Target, a bacterial carboxymuconolactone decarboxylase family protein: MPSQELPSHYLYERQEHREFIDAVEHLGKVVRKAGPIEEKSAHLIQLAAAIAIDSEGAAHSHVRRALACGASPEEIFHSIILLTSTLGYPTVSKALSWAEDVIPGRGDGADAMSQSPSQDLH

Starting nanobody, with each chain numbered sequentially: EVQVVESGGGLVQPGGSLRLSCAASGFTFDDDVPLMGWYRQAPGNQHERVAIIFSNGKTLYPDSVKGRFTISRDNAKNTGYLQMNSLKSEDTAVYYCATVLYGGGDYDYEYWGQGTQVTVSS

In silico complex, binder last:
């Protein structure tokens, strides 16, 4: 059964502090336009930051936004795997499961599964 | 009050078609809605995401429905659709509409409907 629950603190802030939340949303748009990094790459960078601070909600958000900006599922999983030497495998393993929460069981490309890290370790 | 409501479910024979609708209220698809999607859940199974459409028109489908299901959205009518063709008995499930609004900062806000039953049987 899908959950209809959303983080209650965020719902409260949106209802009670609309001007503040609107300003935070605007800031996000401004910083993504502040330099030459393409939006896809910006969201992959922000995904890495979300994983480093252990924020599941932010990780889900940047996976969605990266997909919307043209990232493939393969690029998203590789971006997470890249973090292993920096953050460690237990953190990366958890983050892979977070990306799987968003990405359908099959993307558009058949080669996503053939490039899995477990296949490449041999 | 933000809501999404599914309609269009029912009983259909194998090989038949149905079109599900997802009507949104309390927000418009003209706001930064990053994605709209459909999930399904059959008894005893986990939720399966069966279609996603992003604000830029990109769509994703799992292999189980690719080529048979088509997601679309009509921003003027504030409504999303799932056209389901060549229906099979394994498509029998409760179908849920979900929509995601970009939240403040790095957090997204999900809205889920109550579900509509689709039954495919002779």
């Amino acid at each position: 059964m899908p959950s209809q629950e959303l983080p209650s603190h965020y719902l409260y802030e949106r209802q009670e502090h609309r001007e503040f939340i609107d300003a935070v949303e605007h800031l996000g748009k401004v910083v993504r336009k502040a330099g030459p990094i393409e939006e896809k790459s910006a969201h992959l960078i922000q995904l890495a930051a979300a994983i480093a601070i252990d924020s599941e909600g932010a990780a889900h958000s940047h996976v969605r936004r990266a997909l919307a900006c043209g990232a493939s599922p393969e690029e998203i999983f590789h971006s997470i795997i890249l973090l292993t030497s920096t953050l460690g495998y237990p953190t990366v393993s958890k983050a892979l499961s977070w990306a799987e929460d968003v990405i359908p069981g099959r993307g558009d490309g058949a080669d996503a599964m053939s490039q899995s890290p477990s296949q490449d370790l041999h | 009050e933000v809501q999404v409501v599914e309609s269009g479910g029912g009983l259909v024979q194998p090989g038949g078609s149905l079109r599900l609708s997802c009507a949104a209220s309390g927000f418009t698809f003209d706001d930064d809605v990053p994605l709209m999607g459909w999930y399904r859940q059959a008894p005893g199974n986990q939720h399966e995401r069966v279609a996603i459409i992003f604000s830029n028109g990109k769509t994703l489908y799992p292999d189980s429905v690719k080529g048979r299901f088509t997601i679309s959205r009509d921003n003027a009518k504030n409504t999303g659709y799932l056209q389901m063709n060549s229906l099979k008995s394994e498509d029998t499930a409760v179908y849920y509409c979900a929509t995601v609004l970009y939240g403040g900062g790095d957090y997204d806000y999900e809205y889920w409907g109550q579900g509509t039953q689709v039954t495919v049987s002779s």

Structures, and each edit's effect on binding, are computed rather than measured.

## Variant 1: Y102Q

Judged against the starting design, Y102Q confers about the same predicted binding. Tyrosine and glutamine at this CDR3 position both rest against target R65, so that contact seems not to need a ring. The binder shifts, gaining backbone hydrogen bonds to R65 but parting its L60 from target L67. The starting design stays.

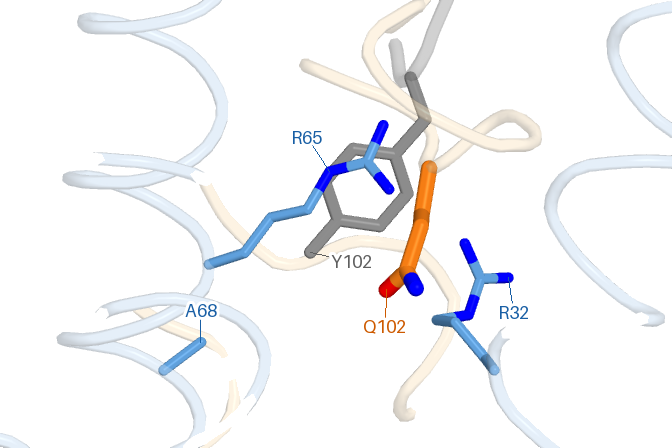
Y102Q with the old side chain gray, the new one orange, and target R32, R65 and A68 blue. Dashes in these pictures mark polar contacts in a single prediction; the text goes by what most predictions agree on, which may be fewer bonds.

## Variant 2: P34I

P34I in CDR1, compared with the starting design, produces tighter predicted binding. Proline has no steady contact, whereas isoleucine lies against target R64, plausibly using the nonpolar stem of the arginine. The pose also adjusts, bringing binder Y109 onto target R14. P34I is carried forward.

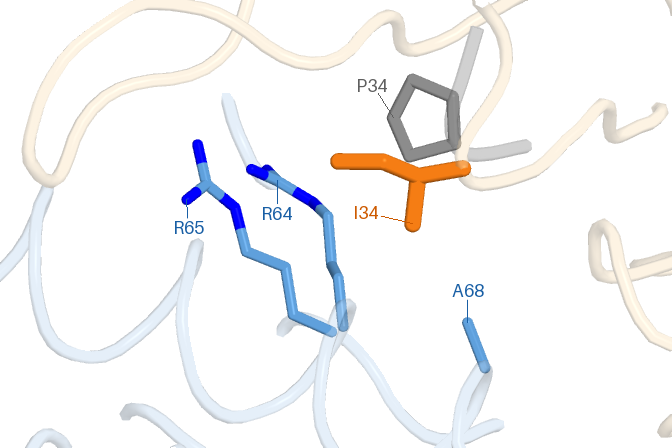
P34I beside target R64, R65 and A68.

## Variant 3: G103N

With G103N, predicted binding is probably indistinguishable from that of the best design so far. The CDR3 glycine's backbone hydrogen bond to target R65 gives way to an asparagine contact with target E25, and binder D106 and Y107 lose backbone hydrogen bonds too. Gain and losses may cancel, and glycine stays.

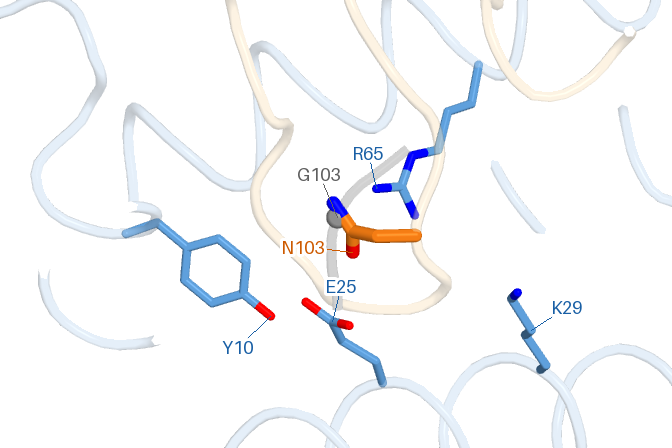
G103N with target Y10, E25, K29 and R65.

## Variant 4: D108Q

The binder is modified through D108Q, and its predicted affinity falls far below that of the best design so far. This CDR3 aspartate hydrogen bonds to target S61 and forms salt bridges with target R64 and R65. Glutamine is longer and neutral, so it probably cannot satisfy the arginine pair, though the variant yields no reliable structure to inspect. Aspartate is kept.

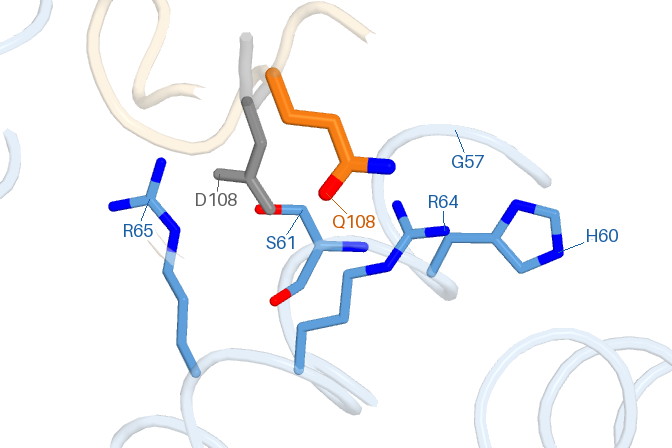
D108Q near target S61, R64 and R65.

## Variant 5: D106L

D106L makes modelled binding much weaker than in the best design so far. In CDR3, aspartate sits against target A58 and H62, hydrogen bonding to H62 and, through its backbone, to target S61. With leucine, the binder cannot be placed with confidence. A polar side chain is probably needed beside the histidine, and the edit is dropped.

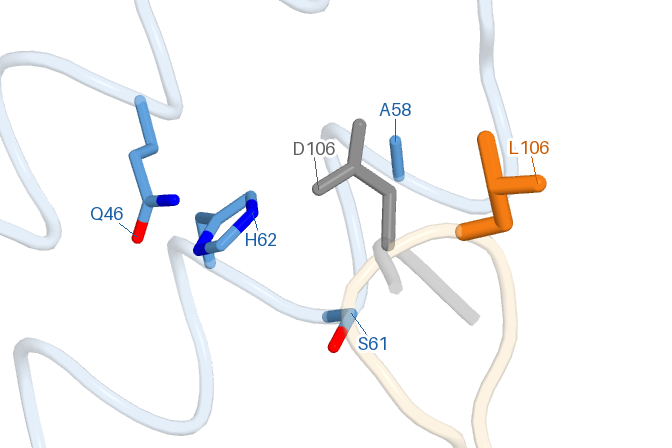
D106L with target Q46, A58, S61 and H62.

## Variant 6: N56L

Once N56L is introduced into the best design so far, the predicted interaction weakens. The CDR2 asparagine touches target A68 and hydrogen bonds to its backbone near the end of a helix. Leucine meets target C69 instead, and its side chain cannot make that bond, which may explain the loss. Asparagine stays.

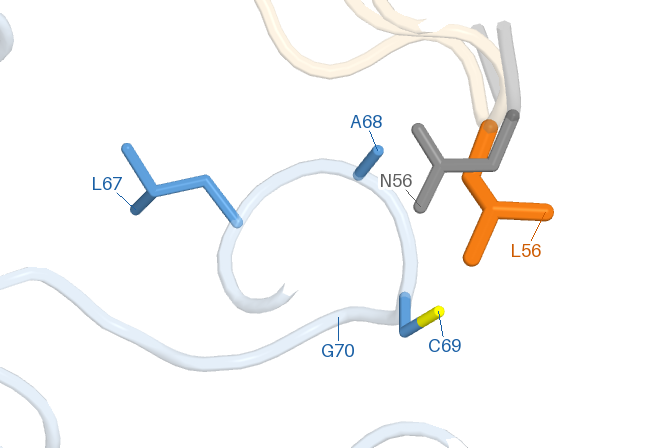
N56L beside target L67, A68, C69 and G70.

## Variant 7: L60M and Y107W

Judged against the best design so far, L60M and Y107W together confer improved predicted binding. In CDR2, methionine keeps leucine's contact with target P104 and also reaches P73. In CDR3, tyrosine touches target Y10 and G57 and hydrogen bonds to S55, while tryptophan lies on target V24 and E25 and hydrogen bonds to E25.

A broad ring with a hydrogen bond donor plausibly suits that partly nonpolar, partly acidic patch, but neither edit is tested alone. Both are carried forward.

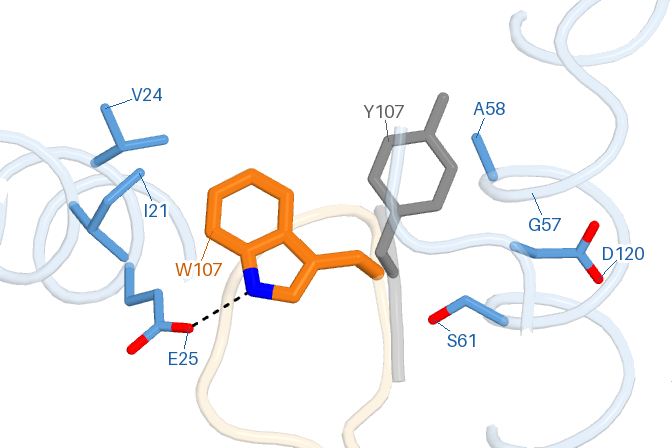
Y107W among target I21, V24, E25 and G57.

## Variant 8: Y102F

Y102F, compared with the best design so far, produces looser computed binding. Tyrosine now hydrogen bonds to target R32 as well as touching R65. Phenylalanine contacts target K29, R32 and R65 but loses the bond. Since glutamine is tolerated in the starting design, a polar tip may matter more than the ring. Tyrosine is kept.

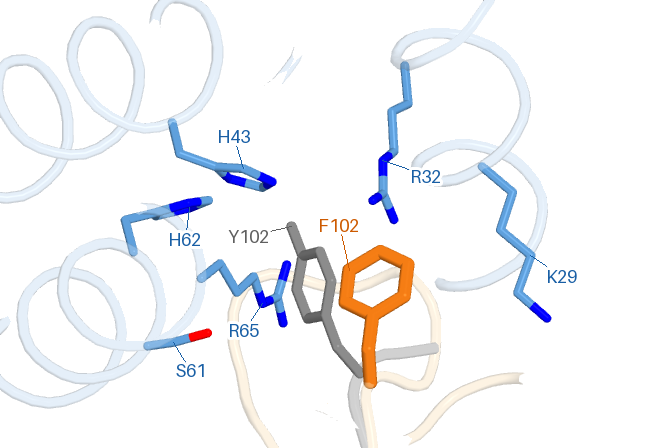
Y102F near target K29, R32 and R65.

## Variant 9: I34Y and L35D

With I34Y and L35D, binding is expected to be far looser than in the best design so far. In CDR1, isoleucine lies against target R64 and R65, and leucine against R64. In the shifted pose, tyrosine finds no steady partner and aspartate only grazes R64, despite its opposite charge. Lost nonpolar packing is a likely cause, though the two effects cannot be separated. Both edits are dropped.

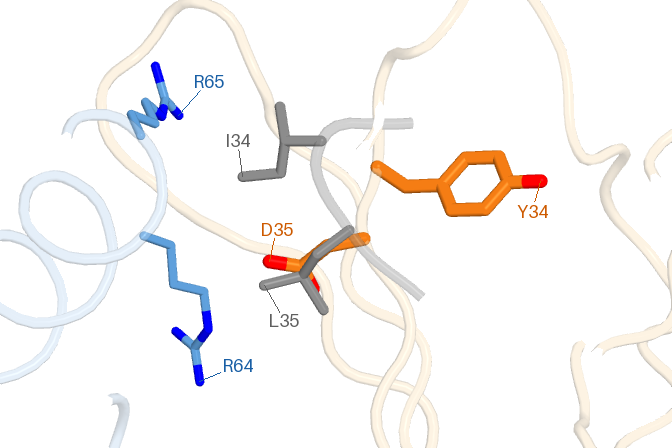
I34Y and L35D beside target R64 and R65.

## Variant 10: G104W and D106Q

CDR3 is modified through G104W and D106Q, and predicted affinity falls sharply from the best design so far. Glycine's backbone hydrogen bond to target R32 disappears as the binder moves and tryptophan settles on target V24 and E25. Glutamine loses aspartate's hydrogen bond to target H62 and hardly reaches the surface. This fits a need for aspartate at 106, but the bulky tryptophan could also distort the loop. Neither is kept.

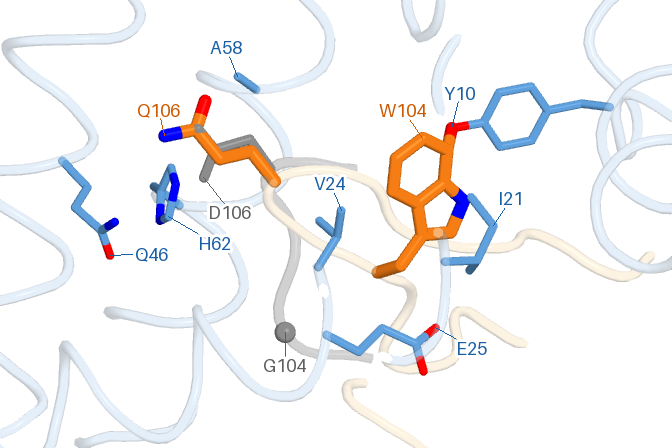
G104W and D106Q, with the old binder laid onto the new pose, near target V24, E25, A58 and H62.

## Variant 11: I34D and K58L

I34D and K58L make predicted binding much weaker than in the best design so far. Aspartate gains a salt bridge with target R65 but gives up isoleucine's contact with R64. In CDR2, leucine loses lysine's hydrogen bond to the backbone of target A71 and only brushes L67. The pose shifts, and the new salt bridge apparently cannot offset the losses. The pair is dropped.

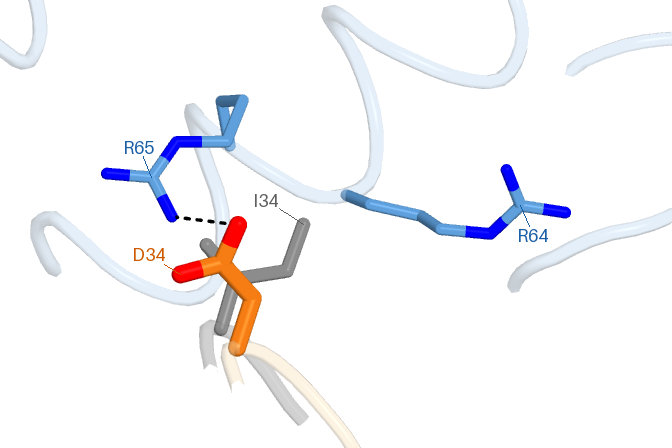
I34D with target R64 and R65.

## Variant 12: S55V

Once S55V enters the best design so far, the modelled interaction weakens. Serine and valine at this CDR2 position both only skim target A68. Binder D63 loses its hold on target G107, but the local contacts do not explain the result. Serine stays.

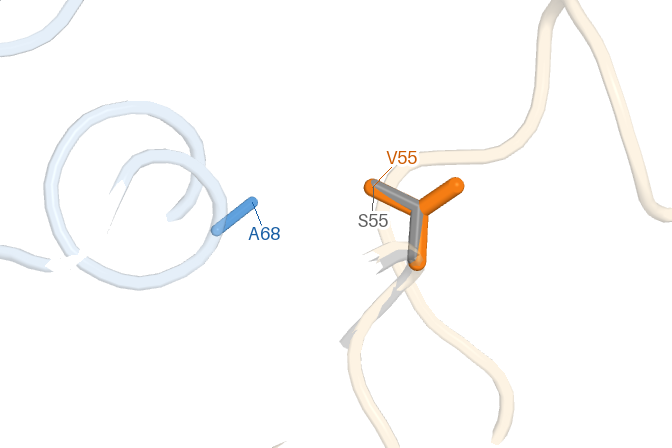
S55V beside target A68.

## Variant 13: W107G and E110D

Judged against the best design so far, W107G and E110D confer greatly diminished predicted binding. Glycine removes the CDR3 ring that covers target V24 and E25, and aspartate shortens the side chain that forms a salt bridge with target R64. No dependable pose emerges, and either change could be responsible. Both are dropped.

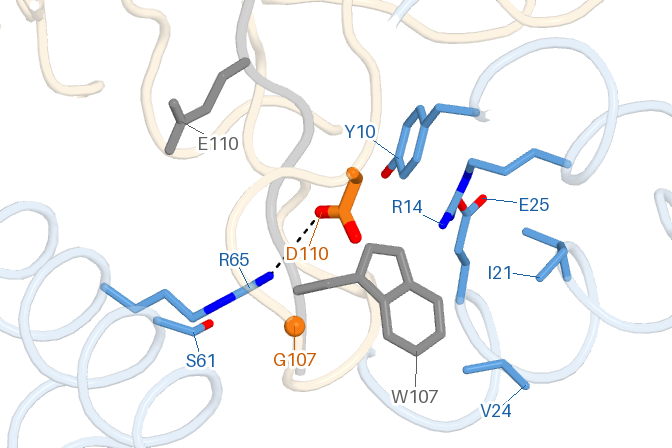
W107G and E110D with target Y10, V24, E25 and R65.

## Variant 14: N56D and G105F

N56D and G105F, compared with the best design so far, produce looser predicted binding. In CDR3, phenylalanine reaches target V24, G28 and V31, whereas glycine makes little contact, and the pose shifts. Aspartate loses asparagine's hydrogen bond to the backbone of target A68. Like leucine at 56, it lacks a side-chain donor, which suggests a shared cause without clearing G105F. Neither edit is kept.

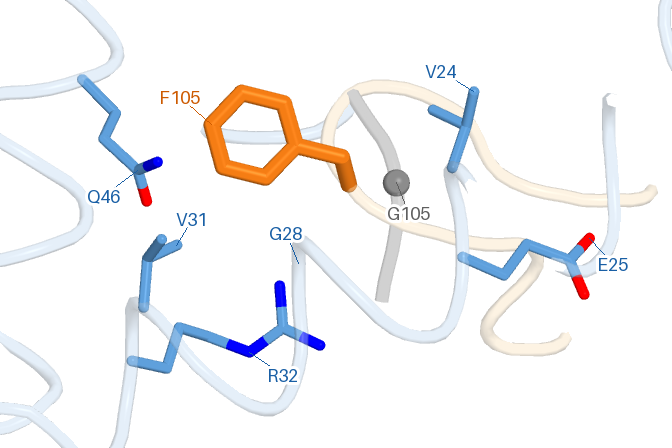
G105F near target V24, G28, V31 and R32.

## Variant 15: K58L

With K58L alone, binding is predicted to be tighter than in the best design so far. Lysine's hydrogen bond to the backbone of target A71 is traded for nonpolar contact between leucine and target L67. As the pose adjusts, binder N56 gains a hydrogen bond to the L67 backbone. K58L is carried forward, and its result points to I34D, alone or in combination, as the problem in variant 11.

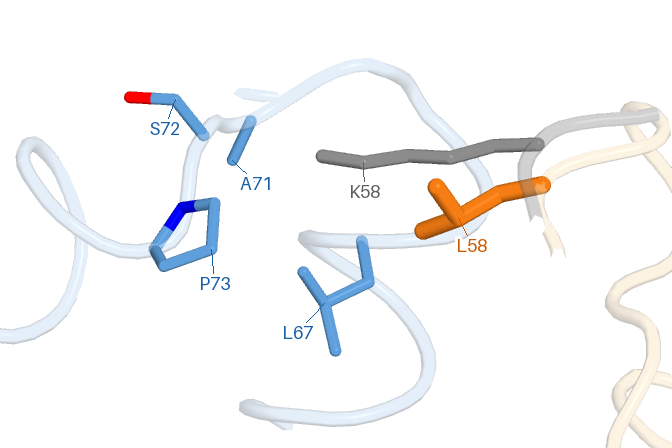
K58L with target L67, A71, S72 and P73.

## The final design and what the predictions favor

The overall best design carries P34I, K58L, L60M and Y107W. It is predicted to bind far better than the start, with a confidently modelled interface.

Final sequence: EVQVVESGGGLVQPGGSLRLSCAASGFTFDDDVILMGWYRQAPGNQHERVAIIFSNGLTMYPDSVKGRFTISRDNAKNTGYLQMNSLKSEDTAVYYCATVLYGGGDWDYEYWGQGTQVTVSS

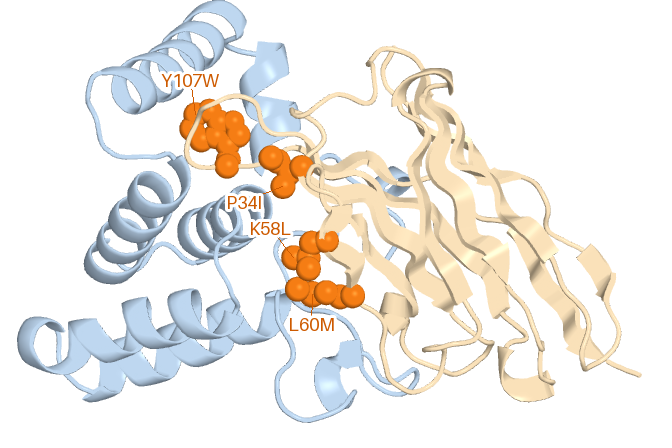
The whole final complex, with the target pale blue, the binder pale orange and the changed side chains as orange spheres.

The predictions favor a binder that meets target R64 and R65 with both charge and nonpolar packing. Binder D108 supplies the salt bridges, while I34, F54 and V100 lie against R64. Nearby, binder D106 hydrogen bonds to target H62, and the hydroxyl of binder Y102 appears useful against target R32.

Around target L67 and A68, they favor nonpolar side chains at binder 58 and 60 and a hydrogen bond donor at 56. A large aromatic at binder 107 covers target V24 and E25, although its benefit is seen only together with M60.

The predictions argue against replacing the aspartates at binder 106 and 108, removing the polar groups at 55, 56 or 102, or swapping the nonpolar residues at 34 and 35 for acids simply because arginines are near.